# A helical minibinder against a Rhizobium/Agrobacterium nucleic acid-binding protein

The target is a nucleic acid-binding protein from the Rhizobium/Agrobacterium group, possibly a single domain of it: MTQVVIVVPDAGPLISLAKAKRLDLLIALRLPVYVMDQVYWEATRNKDKPDALAIIGFVEANADLVHIAETETGENARFAREAGRVGKRQSSLGEAAISEFLTGFEARFADTAALLIYEDSDFTRRRIIIPDNVHVVSTKSFIYGLQNRKLIDDAAAIWQSIREAGRQPSDQEVDQPGNVGSDRTQW

The starting binder has 67 residues: SKEEIREKYFPKFRELFRQLDEIFEKRERGEMSDEEYDRQDEEIWEKAHELSEEQKRELREVERREQ

The site combines a helical face of the target, including N76, A80, L93, A96, E100, T103 and E106, with loops around R89 and from R125 to D132. The binder's first helix lays F10, F13, F17 and F24 along that face. Its second helix sets W45 between the target's A96 and I129, with charged residues toward either end. Throughout, residues numbered up to 67 are the binder's, and higher numbers are the target's.

All structures and binding changes here are computed, with none measured in the lab. Each round makes one or more replacements in the parent, the top-ranked design at that point, and is compared with it.

## The I129 patch and the R89 loop

Round 1 tries F13->Y + A48->L, and predicted binding is reduced. F13 lies against the target's T103 and I129, whereas tyrosine keeps only T103. L48 meets I129, as alanine already did. The binder's F10 also loses T103, and D21 loses its packing with N76. Extra bulk may fit poorly around I129, though the two replacements cannot be judged separately. The parent stays.

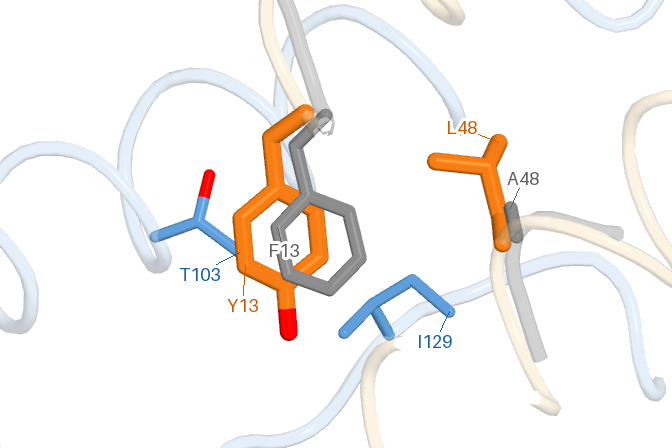
F13->Y + A48->L beside target T103 and I129, with old side chains in gray, new ones in orange and target residues in blue. The close-ups each come from a single predicted structure, whose polar contacts are dashed; only those that persist from model to model count as bonds in the text.

In round 2, D38->T leaves predicted binding essentially unchanged. Threonine cannot form the aspartate's salt bridge with the target's R89 and finds no lasting partner. The binder's E28 pairs with R89 instead, which may explain why the loss costs so little. The replacement is not kept.

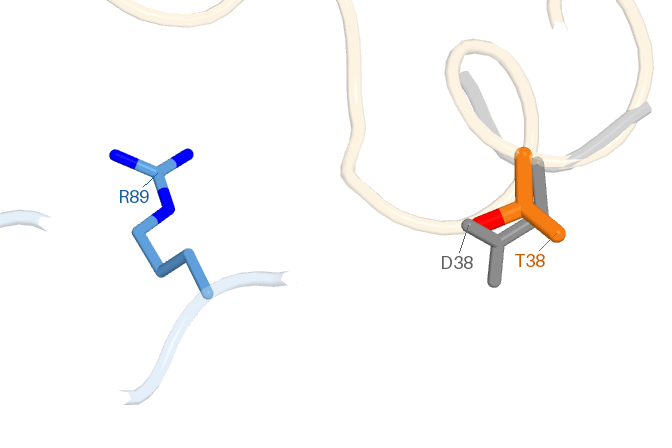
D38->T near the target's R89.

With F13->G in round 3, the modelled interaction gets much weaker. The ring that covered target T103 and I129 is gone, and the binder can no longer be placed with confidence. Glycine removes hydrophobic surface and tends to destabilize helices, so either effect could be responsible.

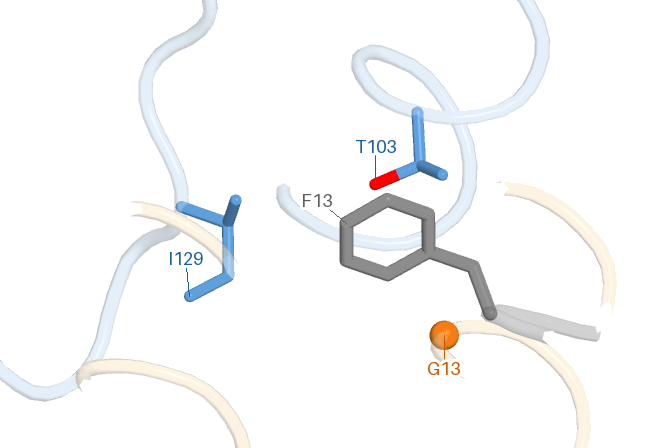
F13->G with the target's T103 and I129.

## Along the rim

Round 4, R6->K + Y37->A + D41->N, ranks far worse. In the parent, R6 forms a salt bridge with target E106 and a hydrogen bond to the backbone of A110. D41 bonds to S92 and pairs with R127, while Y37 only grazes S91 and S92. Lysine offers fewer hydrogen-bond donors than arginine, and asparagine lacks aspartate's charge. Both could matter, but no reliable complex emerges to show which replacement hurts.

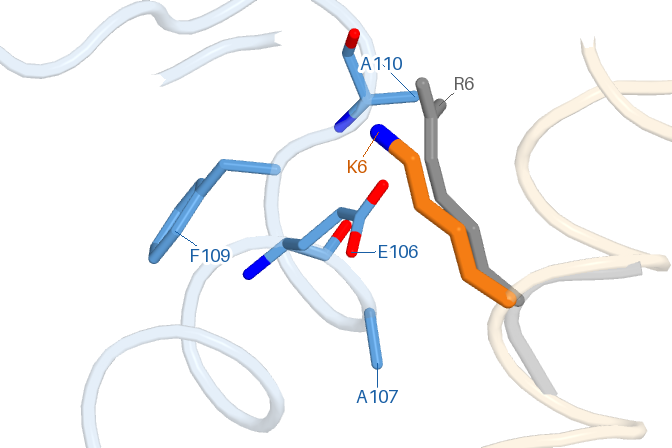
R6->K, overlaid on the parent's pose, near target E106, A107, F109 and A110.

Round 5 brings L20->A + E28->S + Q55->E, and predicted binding drops sharply. The original residues make only glancing contacts: L20 with target S92, L93 and A96, E28 with R85, and Q55 with E106. The variant's position on the target is uncertain. Shrinking L20 might leave a cavity, and E55 might repel E106, but neither idea is tested alone here.

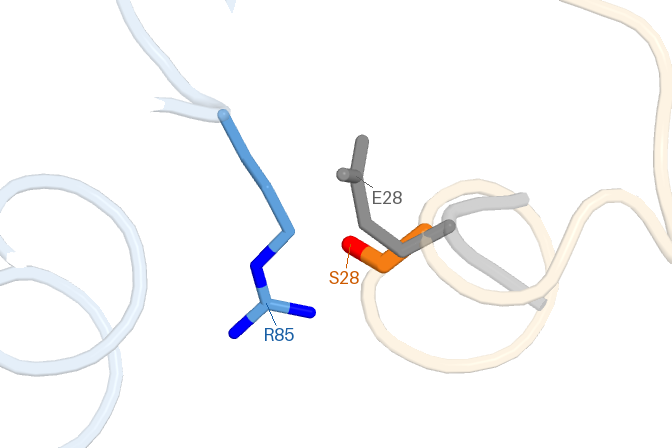
E28->S, overlaid on the parent's pose, beside the target's R85.

## The L93 patch and the D132 loop

F24->I, in round 6, is far inferior by the score. Phenylalanine spans the target's A80, S91 and L93, while isoleucine reaches only L93. The binder's D21 loses its packing with N76 too. Both side chains are hydrophobic, so the likely difference is shape: a short, branched group covers less of this patch than a flat ring.

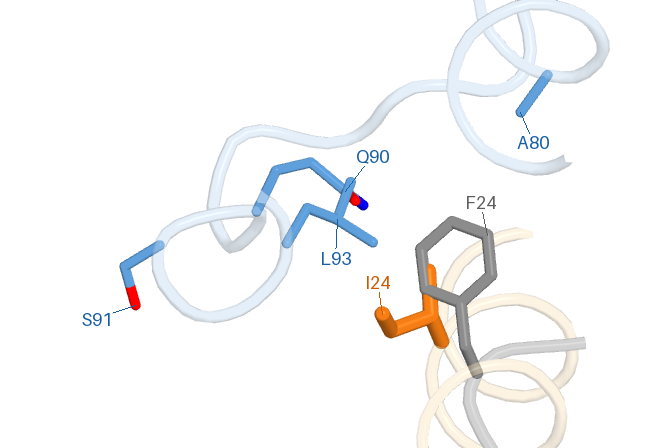
F24->I among target A80, Q90, S91 and L93.

Round 7 tests K56->I, and predicted binding is much weaker. The lysine donates a hydrogen bond to the backbone of target I130 and runs alongside P131 and D132. Isoleucine has neither that reach nor a polar tip, and the model finds no dependable placement for the variant. This loop appears to suit a long side chain that can donate a hydrogen bond.

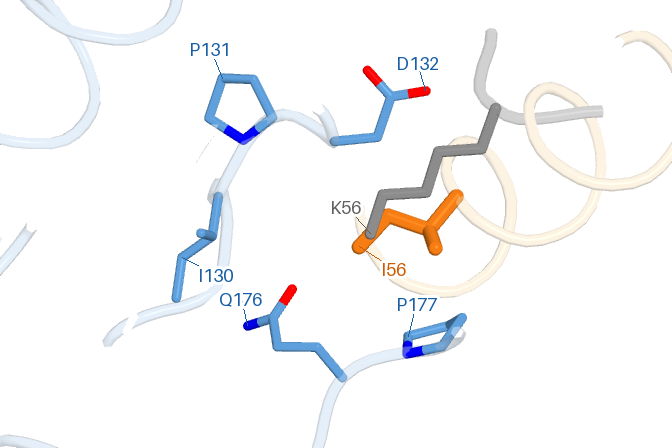
K56->I with target I130, P131, D132, Q176 and P177.

Round 8 combines S52->D + Q55->K, and predicted binding improves. D52 rests against target I129 as serine did, while K55 turns a marginal contact with E106 into a salt bridge. Farther away, the binder's R27 gains a backbone hydrogen bond to R89, and E28 takes over from D38 in pairing with that arginine. A positive charge beside E106 is a plausible reason for the gain, though K55 is not tested alone. Both replacements enter the new parent.

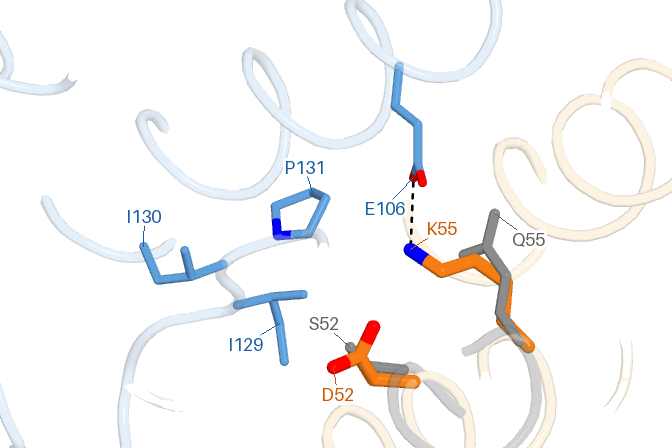
S52->D + Q55->K near target E106, I129, I130 and P131.

## The binder's tail and the S92 region

Round 9 makes R65->A, and the design ranks about level with its parent. Neither side chain has a persistent contact with the target, consistent with a position near the binder's C terminus that lies outside the interface. R65 is retained.

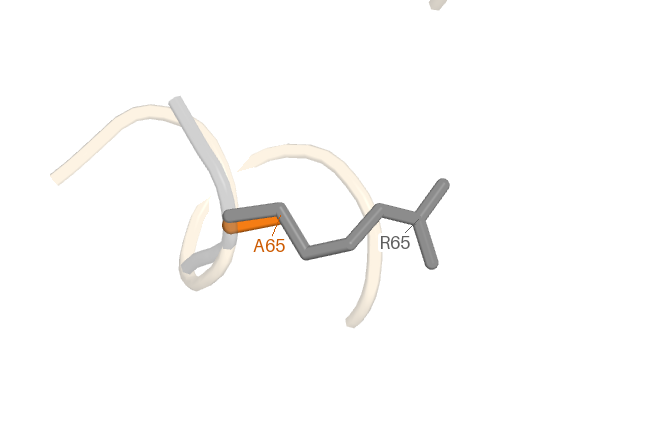
R65->A, with no target residue close enough to draw.

For F24->Q + D41->S in round 10, the modelled interaction gets weaker. Q24 keeps target L93 and bonds to the backbone of R89, but gives up S91. S41 loses the hydrogen bond to S92 and the salt bridge with R127, which it now only brushes. Elsewhere, W45, K55 and K56 gain packing, while F17, D21 and R27 lose contacts. The new interactions seem not to repay the loss of a ring and a charge pair together.

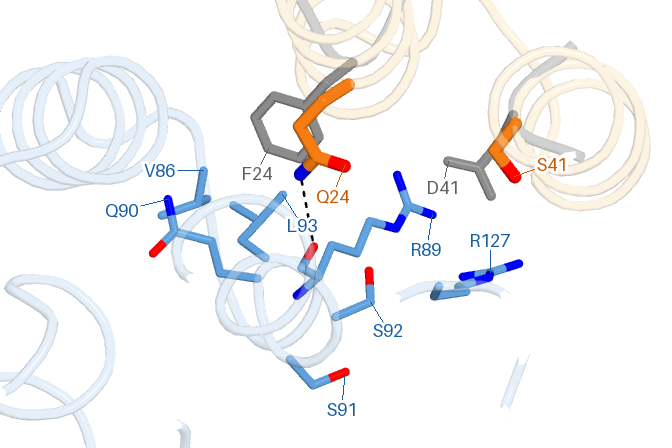
F24->Q + D41->S with target V86, R89, Q90, S91, S92, L93 and R127.

## The central helical face and its neighbors

Round 11 is F17->L, which ranks far worse. Phenylalanine covers the target's A96, S99 and E100, and leucine holds A96 and E100 but misses S99. The smaller side chain may leave this surface underfilled in this parent, although that modest change in contacts hardly accounts for so large a drop.

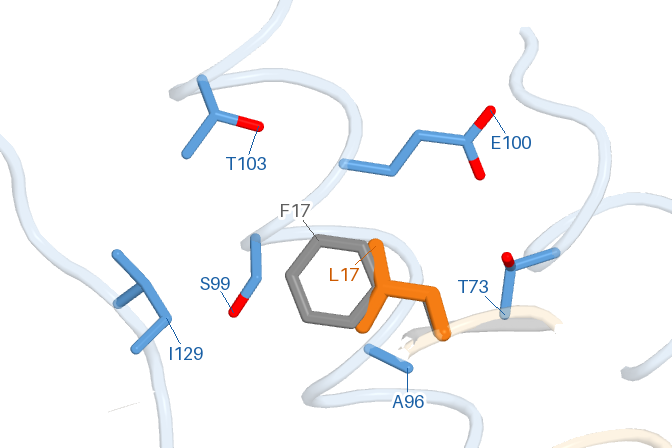
F17->L amid target T73, A96, S99, E100, T103 and I129.

Round 12 joins F13->Y + E46->R + D52->L, and predicted binding is greatly reduced. Y13 keeps target T103 and I129, L52 keeps I129, and position 46 stays off the target. The binder's R14 even gains contact with E100. These contacts do not explain the result. Tyrosine at 13 has now appeared in two weaker-ranking variants, but never alone.

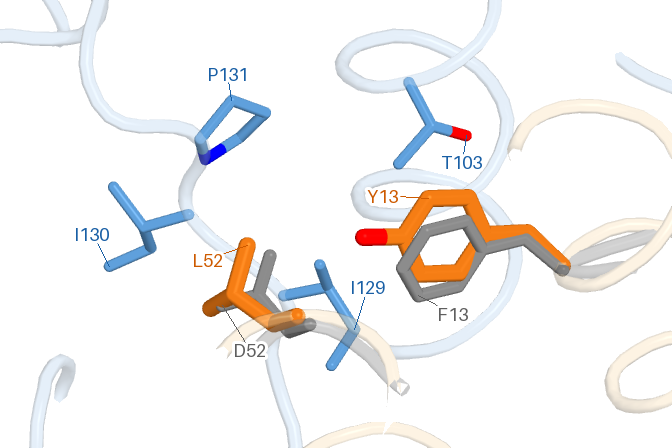
F13->Y + D52->L beside target T103, I129, I130 and P131.

In round 13, L20->D + D52->Y + K56->N proves far inferior by the score, with no trustworthy arrangement of the complex. The parent's K56 forms a salt bridge with target D132, which neutral asparagine cannot make. D20 puts a charge where leucine skirted L93 and A96, and Y52 adds bulk where aspartate met I129. Any of these could contribute.

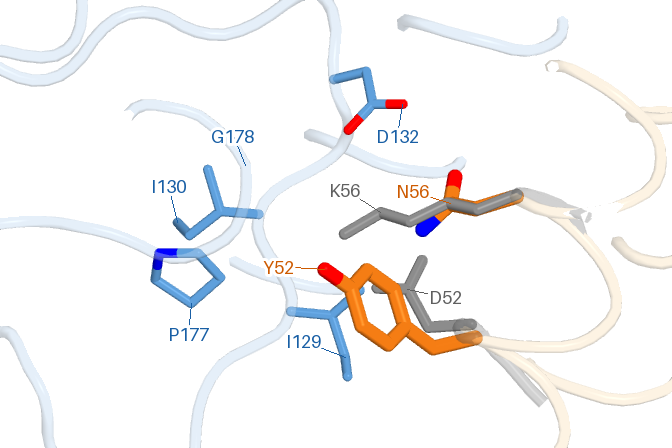
K56->N + D52->Y, overlaid on the parent's pose, near target I129, I130, D132, P177 and G178.

Round 14 changes that leucine alone, L20->N, and predicted binding is weaker. Asparagine gains a hydrogen bond to target S92 in place of leucine's light contacts with S92, L93 and A96. Together with the alanine and aspartate variants, this suggests that hydrophobic bulk at 20 is useful, perhaps for supporting the binder's own packing. An added hydrogen bond need not compensate for it.

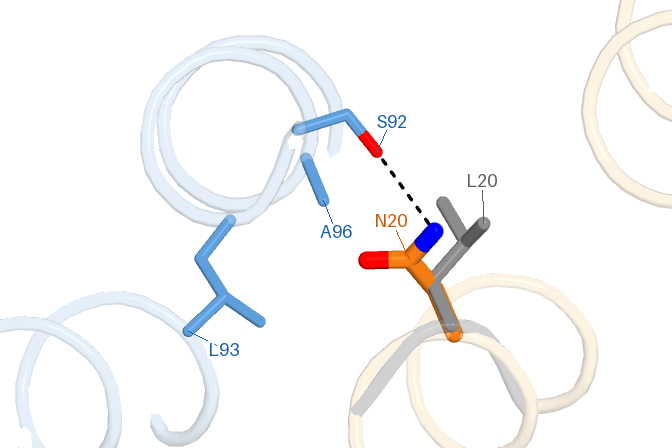
L20->N facing target S92, L93 and A96.

## The E72 to A80 helix

With R14->M in round 15, predicted binding gets stronger. Arginine formed a salt bridge with target E72, whereas methionine lies against both E72 and E100. The binder's D21 loses its hydrogen bond to N76. Glutamates have nonpolar stems, and covering them with a flexible hydrophobic chain may be worth more than an exposed charge pair. M14 is carried forward.

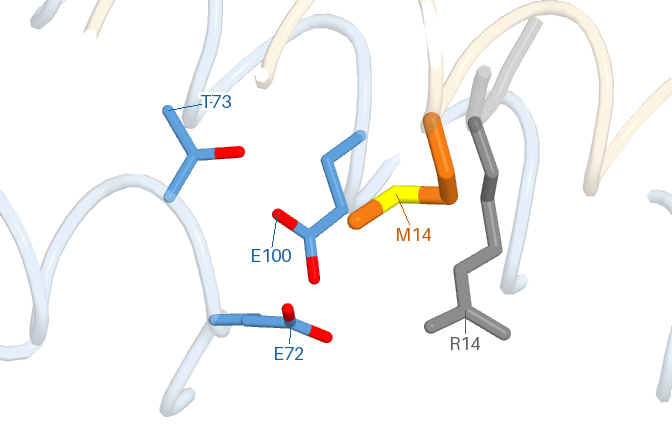
R14->M with target E72, T73 and E100.

Round 16 pairs F17->L + F24->W and ranks worse than this new parent. L17 again misses target S99. W24 keeps L93 and reaches A80, but loses V86 and S91. The binder's F10 and F13 also slip off E100 and T103, respectively, and E28 loses its bond to the G87 backbone. The first helix may be seated less well, but since F17->L was costly alone, the tryptophan cannot be singled out.

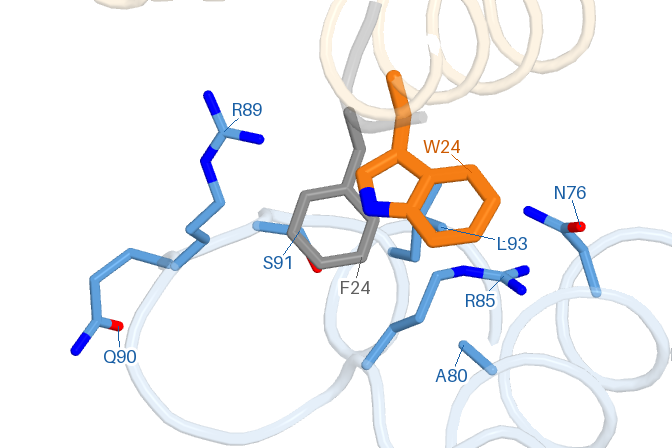
F24->W among target N76, A80, R85, R89, Q90, S91 and L93.

Round 17 applies F13->M + F17->L + D21->V, and predicted binding is improved. M13 keeps target I129 and lets go of T103. This time L17 covers A96, S99 and E100, just as phenylalanine did. V21 sits against N76, which aspartate only skimmed in the parent. The binder's R18 gains packing and a salt bridge with E72, and F24 reaches A80, while F10 loses E100. Slimmer side chains at 13 and 17 and a neutral one at 21 may let the helix settle differently, but the credit belongs to the set. All three are kept.

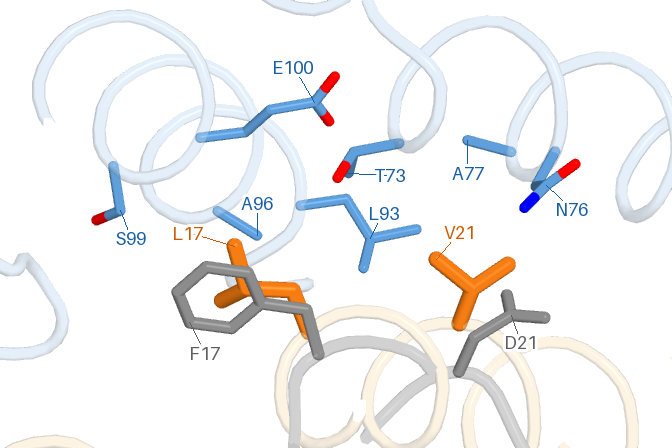
F17->L + D21->V with target T73, N76, A77, L93, A96, S99 and E100.

## The whole interface

The design from round 17 is the best overall. It carries F13->M + R14->M + F17->L + D21->V + S52->D + Q55->K, ranks far better than the start and has a confidently predicted interface.

Its sequence is: SKEEIREKYFPKMMELLRQLVEIFEKRERGEMSDEEYDRQDEEIWEKAHELDEEKKRELREVERREQ

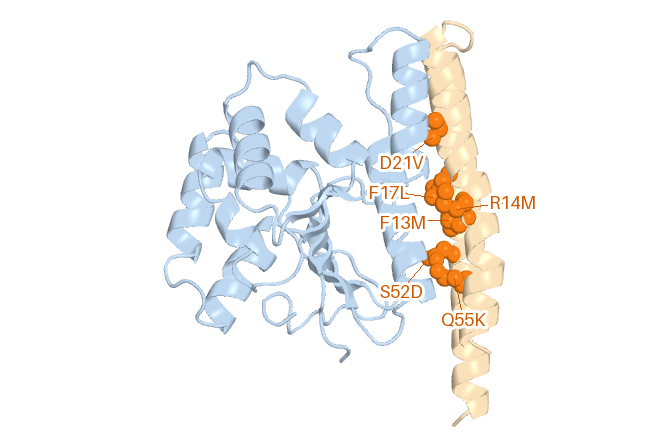
The final complex, with the target in pale blue, the binder in pale orange and side chains that differ from the start as orange spheres.

The predictions favor a hydrophobic strip on the binder's first helix: M13 against target I129, M14 across E72 and E100, L17 over A96 and S99, and V21 at N76, with leucine retained at 20. Phenylalanine remains the preferred residue at 24, by A80, S91 and L93. F10 and W45 also carry the modelled interface, though neither was varied.

Around that strip, the favored design matches the target's charges. Binder R6 and K55 pair with E106, R18 with E72, and K56 with D132. Acidic D41 meets R127, while E28 and D34 meet R89. Among these, K56 has the most direct support, since it was replaced alone. D38 and R65 appear dispensable.

The predictions argue against glycine at 13, a polar residue at 20, and isoleucine at 24 or 56. Leucine at 17 is favored only in combination with M13 and V21, on the parent carrying M14, so positions along this helical face are best judged together.